The target is a eukaryotic nucleoside diphosphate kinase, an enzyme that transfers phosphate between nucleotides. Its site combines helices, loops and a short stretch of strand, and the binder is an antibody Fv.

Target sequence: MANLERTFIAIKPDGVQRGLVGEIIKRFEQKGFRLVAMKFVRASEEHLKQHYIDLKDRPFFPGLVKYMNSGPVVAMVWEGLNVVKTGRVMLGETNPADSKPGTIRGDFCIQVGRNIIHGSDSVKSAEKEISLWFKPEELVDYKPCAHDWVYE

Starting binder: VH: EVQLVESGGGVVQPGGSLRLSCVASGFTFSDDHTNWVRQAPGKGLEWVAFVSYDGSKKYYAESVRGRFTISRDDSKNTVFLQMDSLRPEDTAIYYCAKQYVDRKYDIYIPFSFHWGQGTLVTVSS VL: QSALTQPASVSGSPGQSITISCTGTTSDVDLLSTISWYQQHPGKAPKAIIFDVSFRPSGISNRFSGSKFGNTASLTISGLQAEDEADYYCAAEGGDYETLFGGGTKVTVL

A model of the two together, with the target as the first chain:
Amino acid sequence: MANLERTFIAIKPDGVQRGLVGEIIKRFEQKGFRLVAMKFVRASEEHLKQHYIDLKDRPFFPGLVKYMNSGPVVAMVWEGLNVVKTGRVMLGETNPADSKPGTIRGDFCIQVGRNIIHGSDSVKSAEKEISLWFKPEELVDYKPCAHDWVYE
Amino acid sequence: EVQLVESGGGVVQPGGSLRLSCVASGFTFSDDHTNWVRQAPGKGLEWVAFVSYDGSKKYYAESVRGRFTISRDDSKNTVFLQMDSLRPEDTAIYYCAKQYVDRKYDIYIPFSFHWGQGTLVTVSS
Amino acid sequence: QSALTQPASVSGSPGQSITISCTGTTSDVDLLSTISWYQQHPGKAPKAIIFDVSFRPSGISNRFSGSKFGNTASLTISGLQAEDEADYYCAAEGGDYETLFGGGTKVTVL
Repeated sequence: MANLERTFIAIKPDGVQRGLVGEIIKRFEQKGFRLVAMKFVRASEEHLKQHYIDLKDRPFFPGLVKYMNSGPVVAMVWEGLNVVKTGRVMLGETNPADSKPGTIRGDFCIQVGRNIIHGSDSVKSAEKEISLWFKPEELVDYKPCAHDWVYE
Repeated sequence: EVQLVESGGGVVQPGGSLRLSCVASGFTFSDDHTNWVRQAPGKGLEWVAFVSYDGSKKYYAESVRGRFTISRDDSKNTVFLQMDSLRPEDTAIYYCAKQYVDRKYDIYIPFSFHWGQGTLVTVSS
Repeated sequence: QSALTQPASVSGSPGQSITISCTGTTSDVDLLSTISWYQQHPGKAPKAIIFDVSFRPSGISNRFSGSKFGNTASLTISGLQAEDEADYYCAAEGGDYETLFGGGTKVTVL
């Protein structure tokens, strides 16, 4: 069912250092999405090279891996109807200067190099990213009590 | 391999027009922002114009606003700079330069990794 | 006027280290967080050497390093070689995707 769709959301080291973890979680919960998994980790360079493997030949790849390794991240899985597309809309534009008020980047970011958060661009990407960051047993199965107040 | 080739430069009288082209090869054209940057003889680099990877955003230096128009044609892997009402101070080598954008991973780096060889525009009587 | 100020020239002897400064004309250090550096040999197109203050693109010698302190970004060239003789430009992103270039610094190898 479409309301069982999942996305991968990662709060980058700058989002963590700015103390935005709670606000970001709040926005996803208030939208009505279900938290499926979450971890607070310092990702290894090896893990990040796998996450970014499609970029391995880009000139910025070493700097990107070094940046994402420089501090802790919050990796999350959220579930709900159209959560991949809606999640990206909630994040705002890649460049915060283009992001509308009401989006995460529009409300909390100024500079393009510090855009605080990542969300999967497609269902296929979400499946790959979730499987890379979480084991199947780390995905939590529970019945949200407010389900019938979010969906018909 | 990434290559950018500018063309369309030449000599023109004040008030005239020229159309510059920047043809890209060796990467996905739709994934990059493109800038035009010019350099007058013996002078430094001056940013001229910007077009986003999808064409939705276009910006111009104040010195050329209203006279120059940037556009892109993804079917030809080409970015254009239409230059109208040319002035002697527009005399320069015009470079196209590309910045990486990655939509999948939400990455934009405001740094021109790739430059063409440039095309010379001379505006004189 | 340029929002970024560079010295007109810097010189050094082969094997030495030199540093090129890039200072914001305002006290807004946010411009310096996007600082990048370009090298341009005579008659050639600019070449990207440092981005995001201190990161080298793949293929750029580790003799080039970038840093910032306060309202000043710096490019350091260690082990200076004859081929390093060129013009060097710092740049930052301004509003509306504008690239703000410094005035350029001519490096001379003595």

Every structure and outcome here is a prediction, with no measured affinity behind it. H: and L: mark the binder's heavy and light chains, each numbered sequentially, and unprefixed residues belong to the target. The parent sequence is the best design so far.

The first trial puts arginine in place of H:Lys104 and lysine in place of L:Tyr97, and predicted binding is weaker than the parent's. Arginine keeps the CDR-H3 salt bridge to Asp54. Lysine, in CDR-L3, loses the tyrosine's packing and hydrogen bonds with Asn95 and Asp98, the likelier cost.

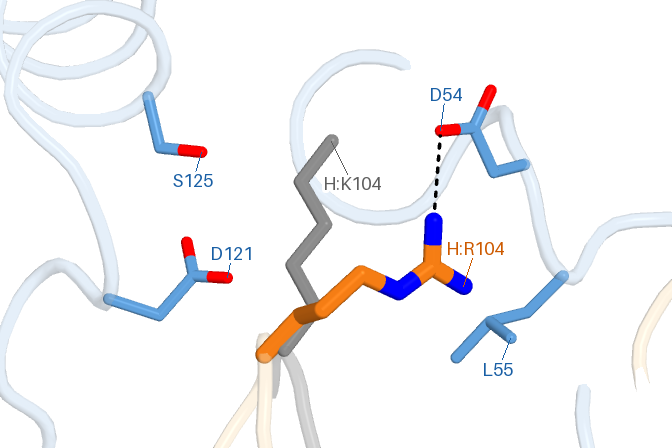
Arginine in place of H:Lys104 near Asp54 and Asp121, with the old side chain gray, the new one orange and target residues blue. In every panel, a dashed line is a polar contact in that particular model; some don't hold up in repeat predictions, and the text doesn't count them.

With arginine in place of L:Ser33 and isoleucine in place of L:Glu93, the variant is predicted to be about as good a binder as the parent. Arginine only grazes Gln111, where serine made a hydrogen bond, and isoleucine loses a marginal contact with Asn95. Neither contact seems essential.

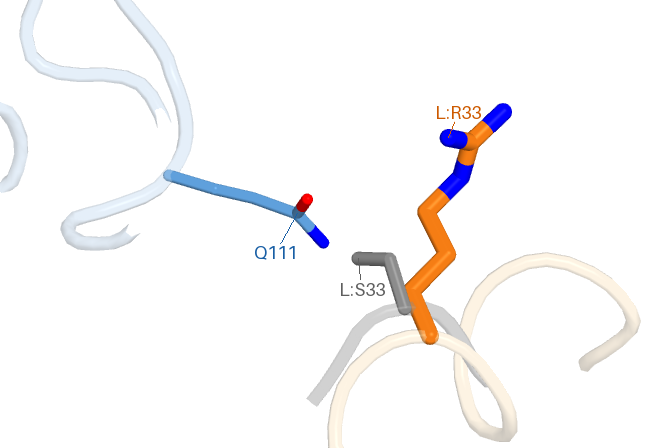
Arginine in place of L:Ser33, beside Gln111.

Next come glutamate in place of H:Arg103, alanine in place of H:Phe111 and serine in place of L:Asp30. Predicted binding improves, and this becomes the parent sequence. Glutamate keeps the backbone hydrogen bond to Arg88 and adds a hydrogen bond to Thr94. An acid plausibly suits Arg88's surroundings better than another arginine, though the three substitutions share the credit. H:111 has no steady target contact either way, and L:30 slips from its backbone bond to Gln111.

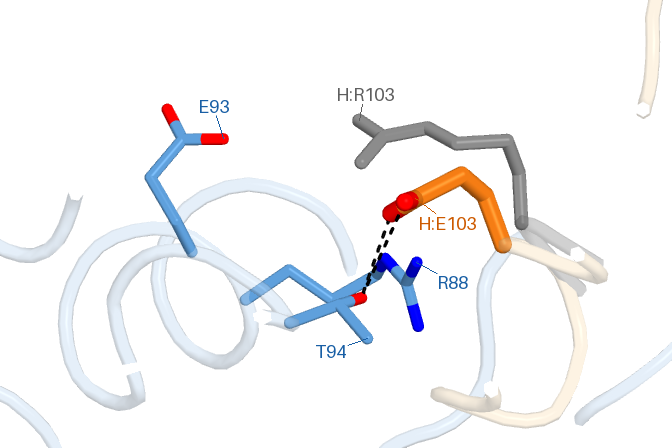
Glutamate in place of H:Arg103, with Arg88, Glu93 and Thr94.

The form with valine in place of H:Asp106, methionine in place of H:Pro110 and serine in place of L:Tyr97 is predicted to grip the target far less tightly. Valine retains a backbone bond to Asn115 but gives up salt bridges to Arg88 and Arg105 and a hydrogen bond to His118, probably leaving this basic pocket without a countercharge. Serine also loses Asn95 and Asp98, while methionine rests against Val112 as proline did.

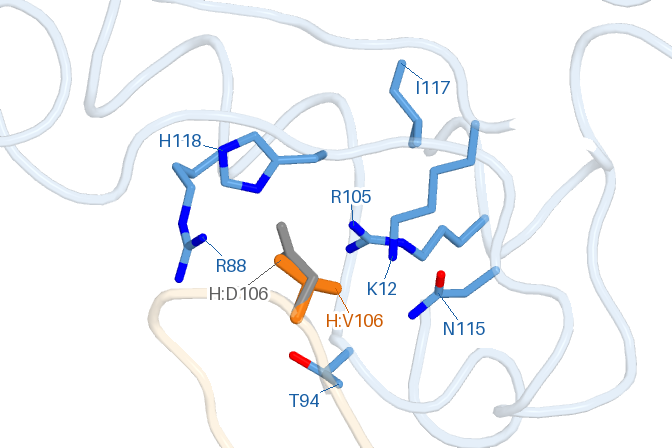
Valine in place of H:Asp106, among Arg88, Arg105, Asn115 and His118.

The next trial has leucine in place of both H:Asp32 and H:Val101, plus glycine in place of L:Ser33, and its computed binding is on par with the parent's. H:32 loses a salt bridge to Arg58 while H:101 gains a backbone hydrogen bond to it, perhaps an even trade. Glycine drops the hydrogen bond to Gln111, but the L:Leu32 backbone picks one up.

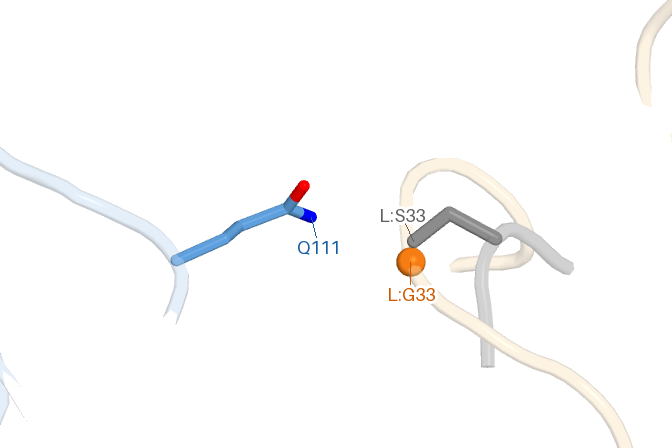
Glycine in place of L:Ser33, beside Gln111.

With glutamate in place of H:Tyr100, isoleucine in place of H:Val101 and glycine in place of L:Ser30, the model again finds a roughly equal binder. Glutamate adds a salt bridge to Arg58 while still lying against Pro59 and Phe60, and isoleucine's backbone bonds to Arg58. Glycine, like serine, hardly reaches Gln111. Elsewhere H:Lys57 loses its salt bridge to Asp98, which may offset the gains.

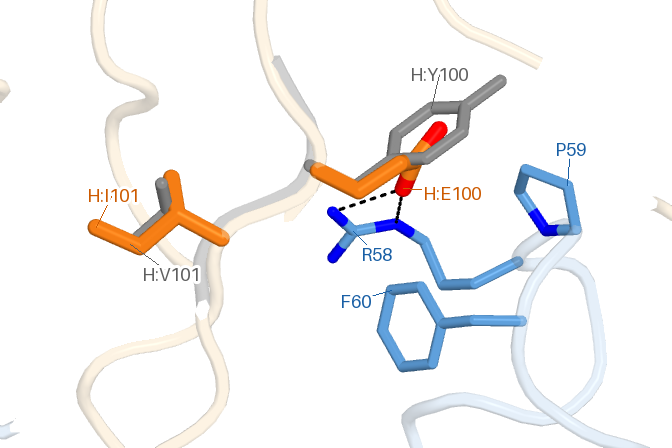
Glutamate in place of H:Tyr100 and isoleucine in place of H:Val101, with Arg58, Pro59 and Phe60.

After isoleucine in place of L:Ser33 and arginine in place of L:Tyr97, predicted binding is reduced. Isoleucine trades the Gln111 hydrogen bond for packing. Arginine forms a salt bridge to Asp98 but loses the ring's packing and the bond to Asn95, suggesting that charge pairing is a poor substitute for tyrosine here.

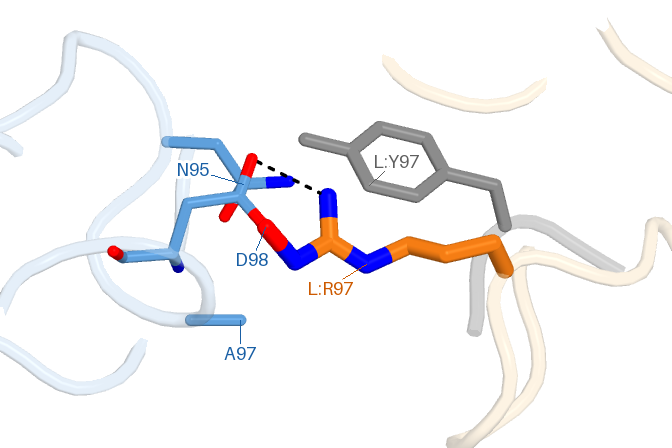
Arginine in place of L:Tyr97, near Asn95 and Asp98.

The form with serine in place of H:Glu103 and phenylalanine in place of H:Ile107 has a looser predicted grip. Serine keeps the backbone bond to Arg88 but loses the charge and the bond to Thr94. Phenylalanine meets Phe60 and Leu64 as isoleucine did, so its bulk finds no new partner. Either substitution could be responsible.

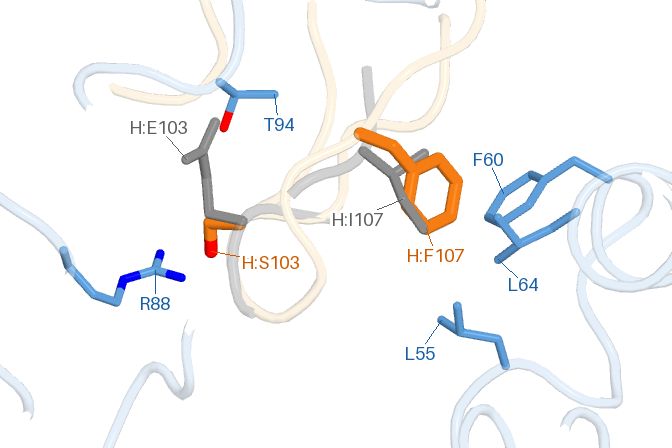
Phenylalanine in place of H:Ile107 and serine in place of H:Glu103, with Phe60, Leu64, Arg88 and Thr94.

Another trial pairs glutamate in place of H:Tyr100 with leucine in place of H:Ser112. Its predicted binding is stronger, making it the new parent sequence. Glutamate again bridges to Arg58 and packs against Pro59 and Phe60. Nearby, H:Val101 gains a backbone bond to Arg58, and H:Phe113 and L:Ser58 engage Pro59. Leucine has no steady target contact, but since glutamate only tied earlier with other companions, leucine may help indirectly by shaping the loop.

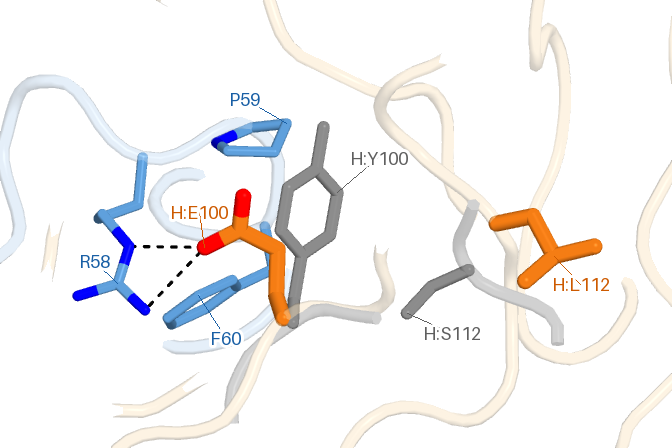
Glutamate in place of H:Tyr100 and leucine in place of H:Ser112, with Arg58, Pro59 and Phe60.

With tyrosine in place of H:Thr34, aspartate in place of H:Glu100 and histidine in place of H:Tyr105, the variant is expected to bind about as well as the parent. The shorter acid preserves glutamate's contacts. Histidine loses Asp54 but still lies against Tyr52 and Leu55, so a smaller ring seems adequate. H:34 stays off the interface.

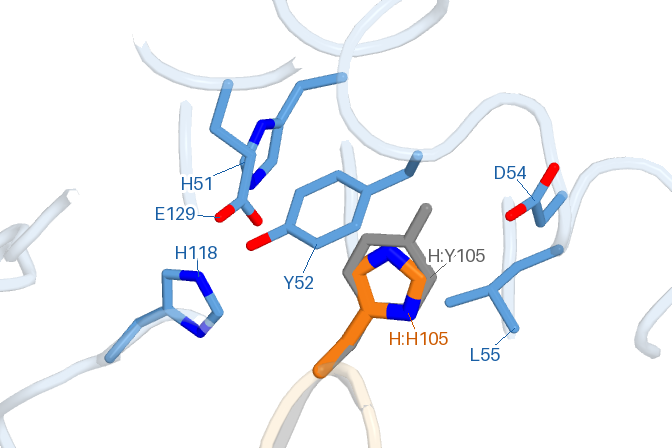
Histidine in place of H:Tyr105, near Tyr52, Asp54 and Leu55.

Then come isoleucine in place of H:Glu100, valine in place of H:Asp102 and leucine in place of L:Pro57, and predicted binding falls. Both heavy-chain positions keep their packing but lose salt bridges to Arg58, and the H:Val101 backbone bond goes too. Leucine's closer contact with Pro59 apparently cannot compensate.

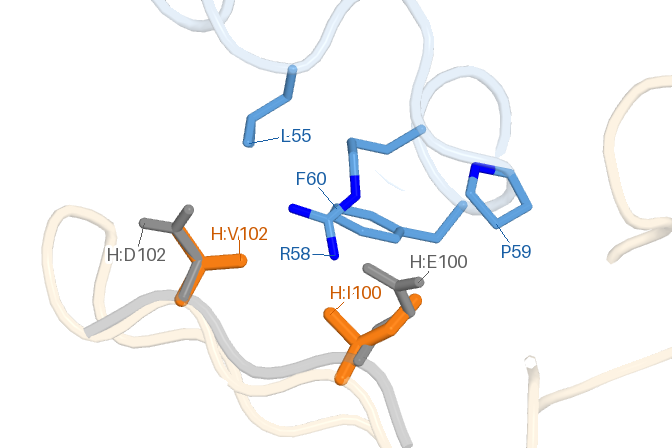
Isoleucine in place of H:Glu100 and valine in place of H:Asp102, with Leu55, Arg58, Pro59 and Phe60.

The form with isoleucine in place of both H:Asp102 and L:Phe51 is modelled as holding on less tightly. H:102 still touches Leu55, but its salt bridge to Arg58 and the neighboring backbone bond disappear. At framework position L:51, isoleucine scarcely reaches Phe60, so lost aromatic packing may contribute.

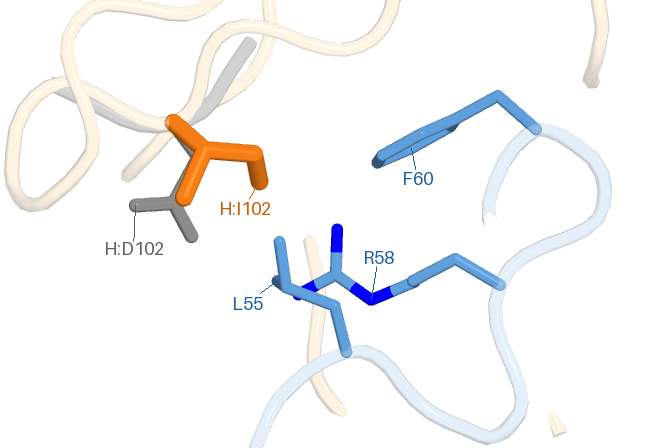
Isoleucine in place of H:Asp102, with Leu55, Arg58 and Phe60.

With tyrosine in place of H:Glu100, arginine in place of H:Glu103 and valine in place of L:Ile35, predicted binding is weaker than the parent's. Restoring these two starting residues costs the Thr94 hydrogen bond and the Arg58 salt bridges from H:100 and H:102, although tyrosine does pack against Arg58. L:35 has no steady target contact either way, which points toward the two glutamates mattering.

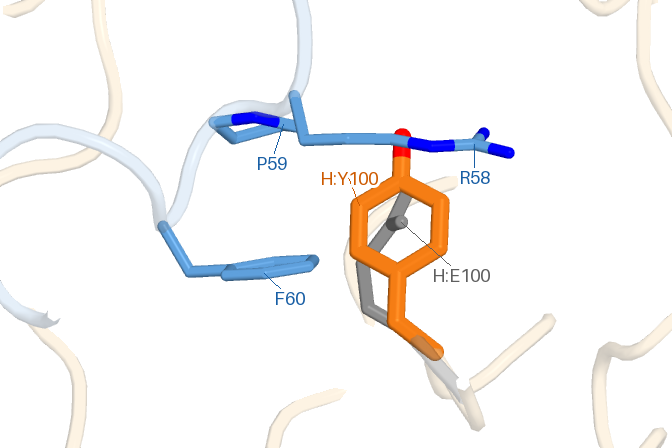
Tyrosine in place of H:Glu100, with Arg58, Pro59 and Phe60.

With serine in place of H:Asp102 and threonine in place of H:Tyr108, the variant is computed to be about as good a binder as the parent. Serine loses the Arg58 salt bridge and most contact with Leu55, while threonine only brushes Thr94 and Val112, where tyrosine packed against Val112. That salt bridge therefore looks dispensable, and its loss alone is unlikely to explain the earlier declines.

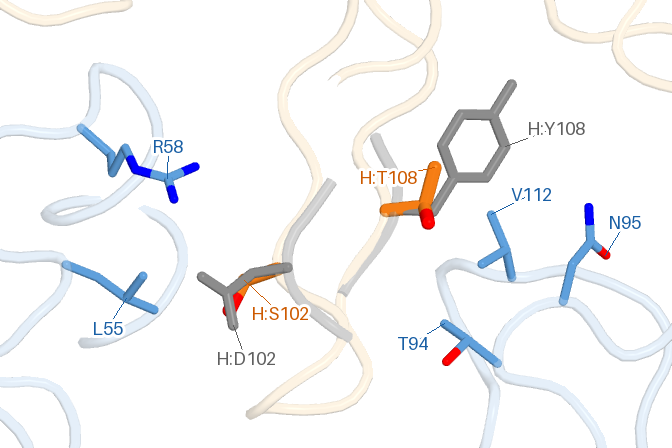
Threonine in place of H:Tyr108 and serine in place of H:Asp102, with Leu55, Arg58, Thr94 and Val112.

The best design comes from the ninth trial and is predicted to bind far better than the start. It carries H:Glu100, H:Glu103, H:Ala111, H:Leu112 and L:Ser30.

Final binder: VH: EVQLVESGGGVVQPGGSLRLSCVASGFTFSDDHTNWVRQAPGKGLEWVAFVSYDGSKKYYAESVRGRFTISRDDSKNTVFLQMDSLRPEDTAIYYCAKQEVDEKYDIYIPALFHWGQGTLVTVSS VL: QSALTQPASVSGSPGQSITISCTGTTSDVSLLSTISWYQQHPGKAPKAIIFDVSFRPSGISNRFSGSKFGNTASLTISGLQAEDEADYYCAAEGGDYETLFGGGTKVTVL

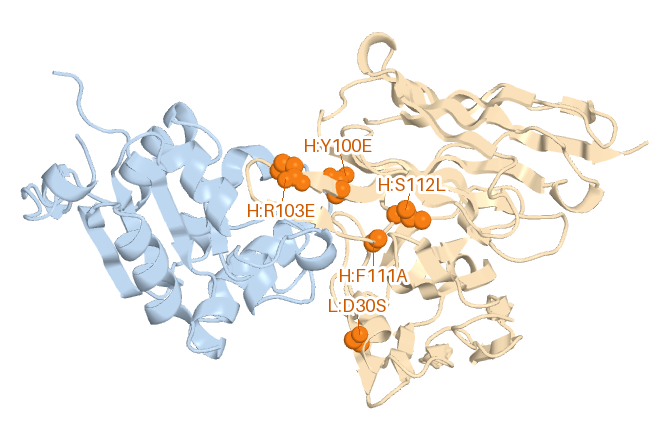
The final complex, with the target pale blue, the binder pale orange and side chains that differ from the start as orange spheres.

The predictions favor an acidic CDR-H3 facing this target's arginines: aspartate at H:106 for Arg88 and Arg105, glutamate at H:103 near Arg88 and Thr94, and either acid at H:100 for Arg58. H:Lys104 supplies the opposite charge for Asp54. They also favor a ring at H:105 against Tyr52 and Leu55, hydrophobic cover for Phe60 from H:Ile107, H:Ile109 and L:Phe51, and tyrosine at L:97 for Asn95 and Asp98.

L:30, L:33 and H:108 look more forgiving, and H:102 tolerates serine. The changes to avoid are hydrophobic replacements for the CDR-H3 acids, a positive charge at H:103 and giving up L:Tyr97, bearing in mind that each was tested only alongside other substitutions.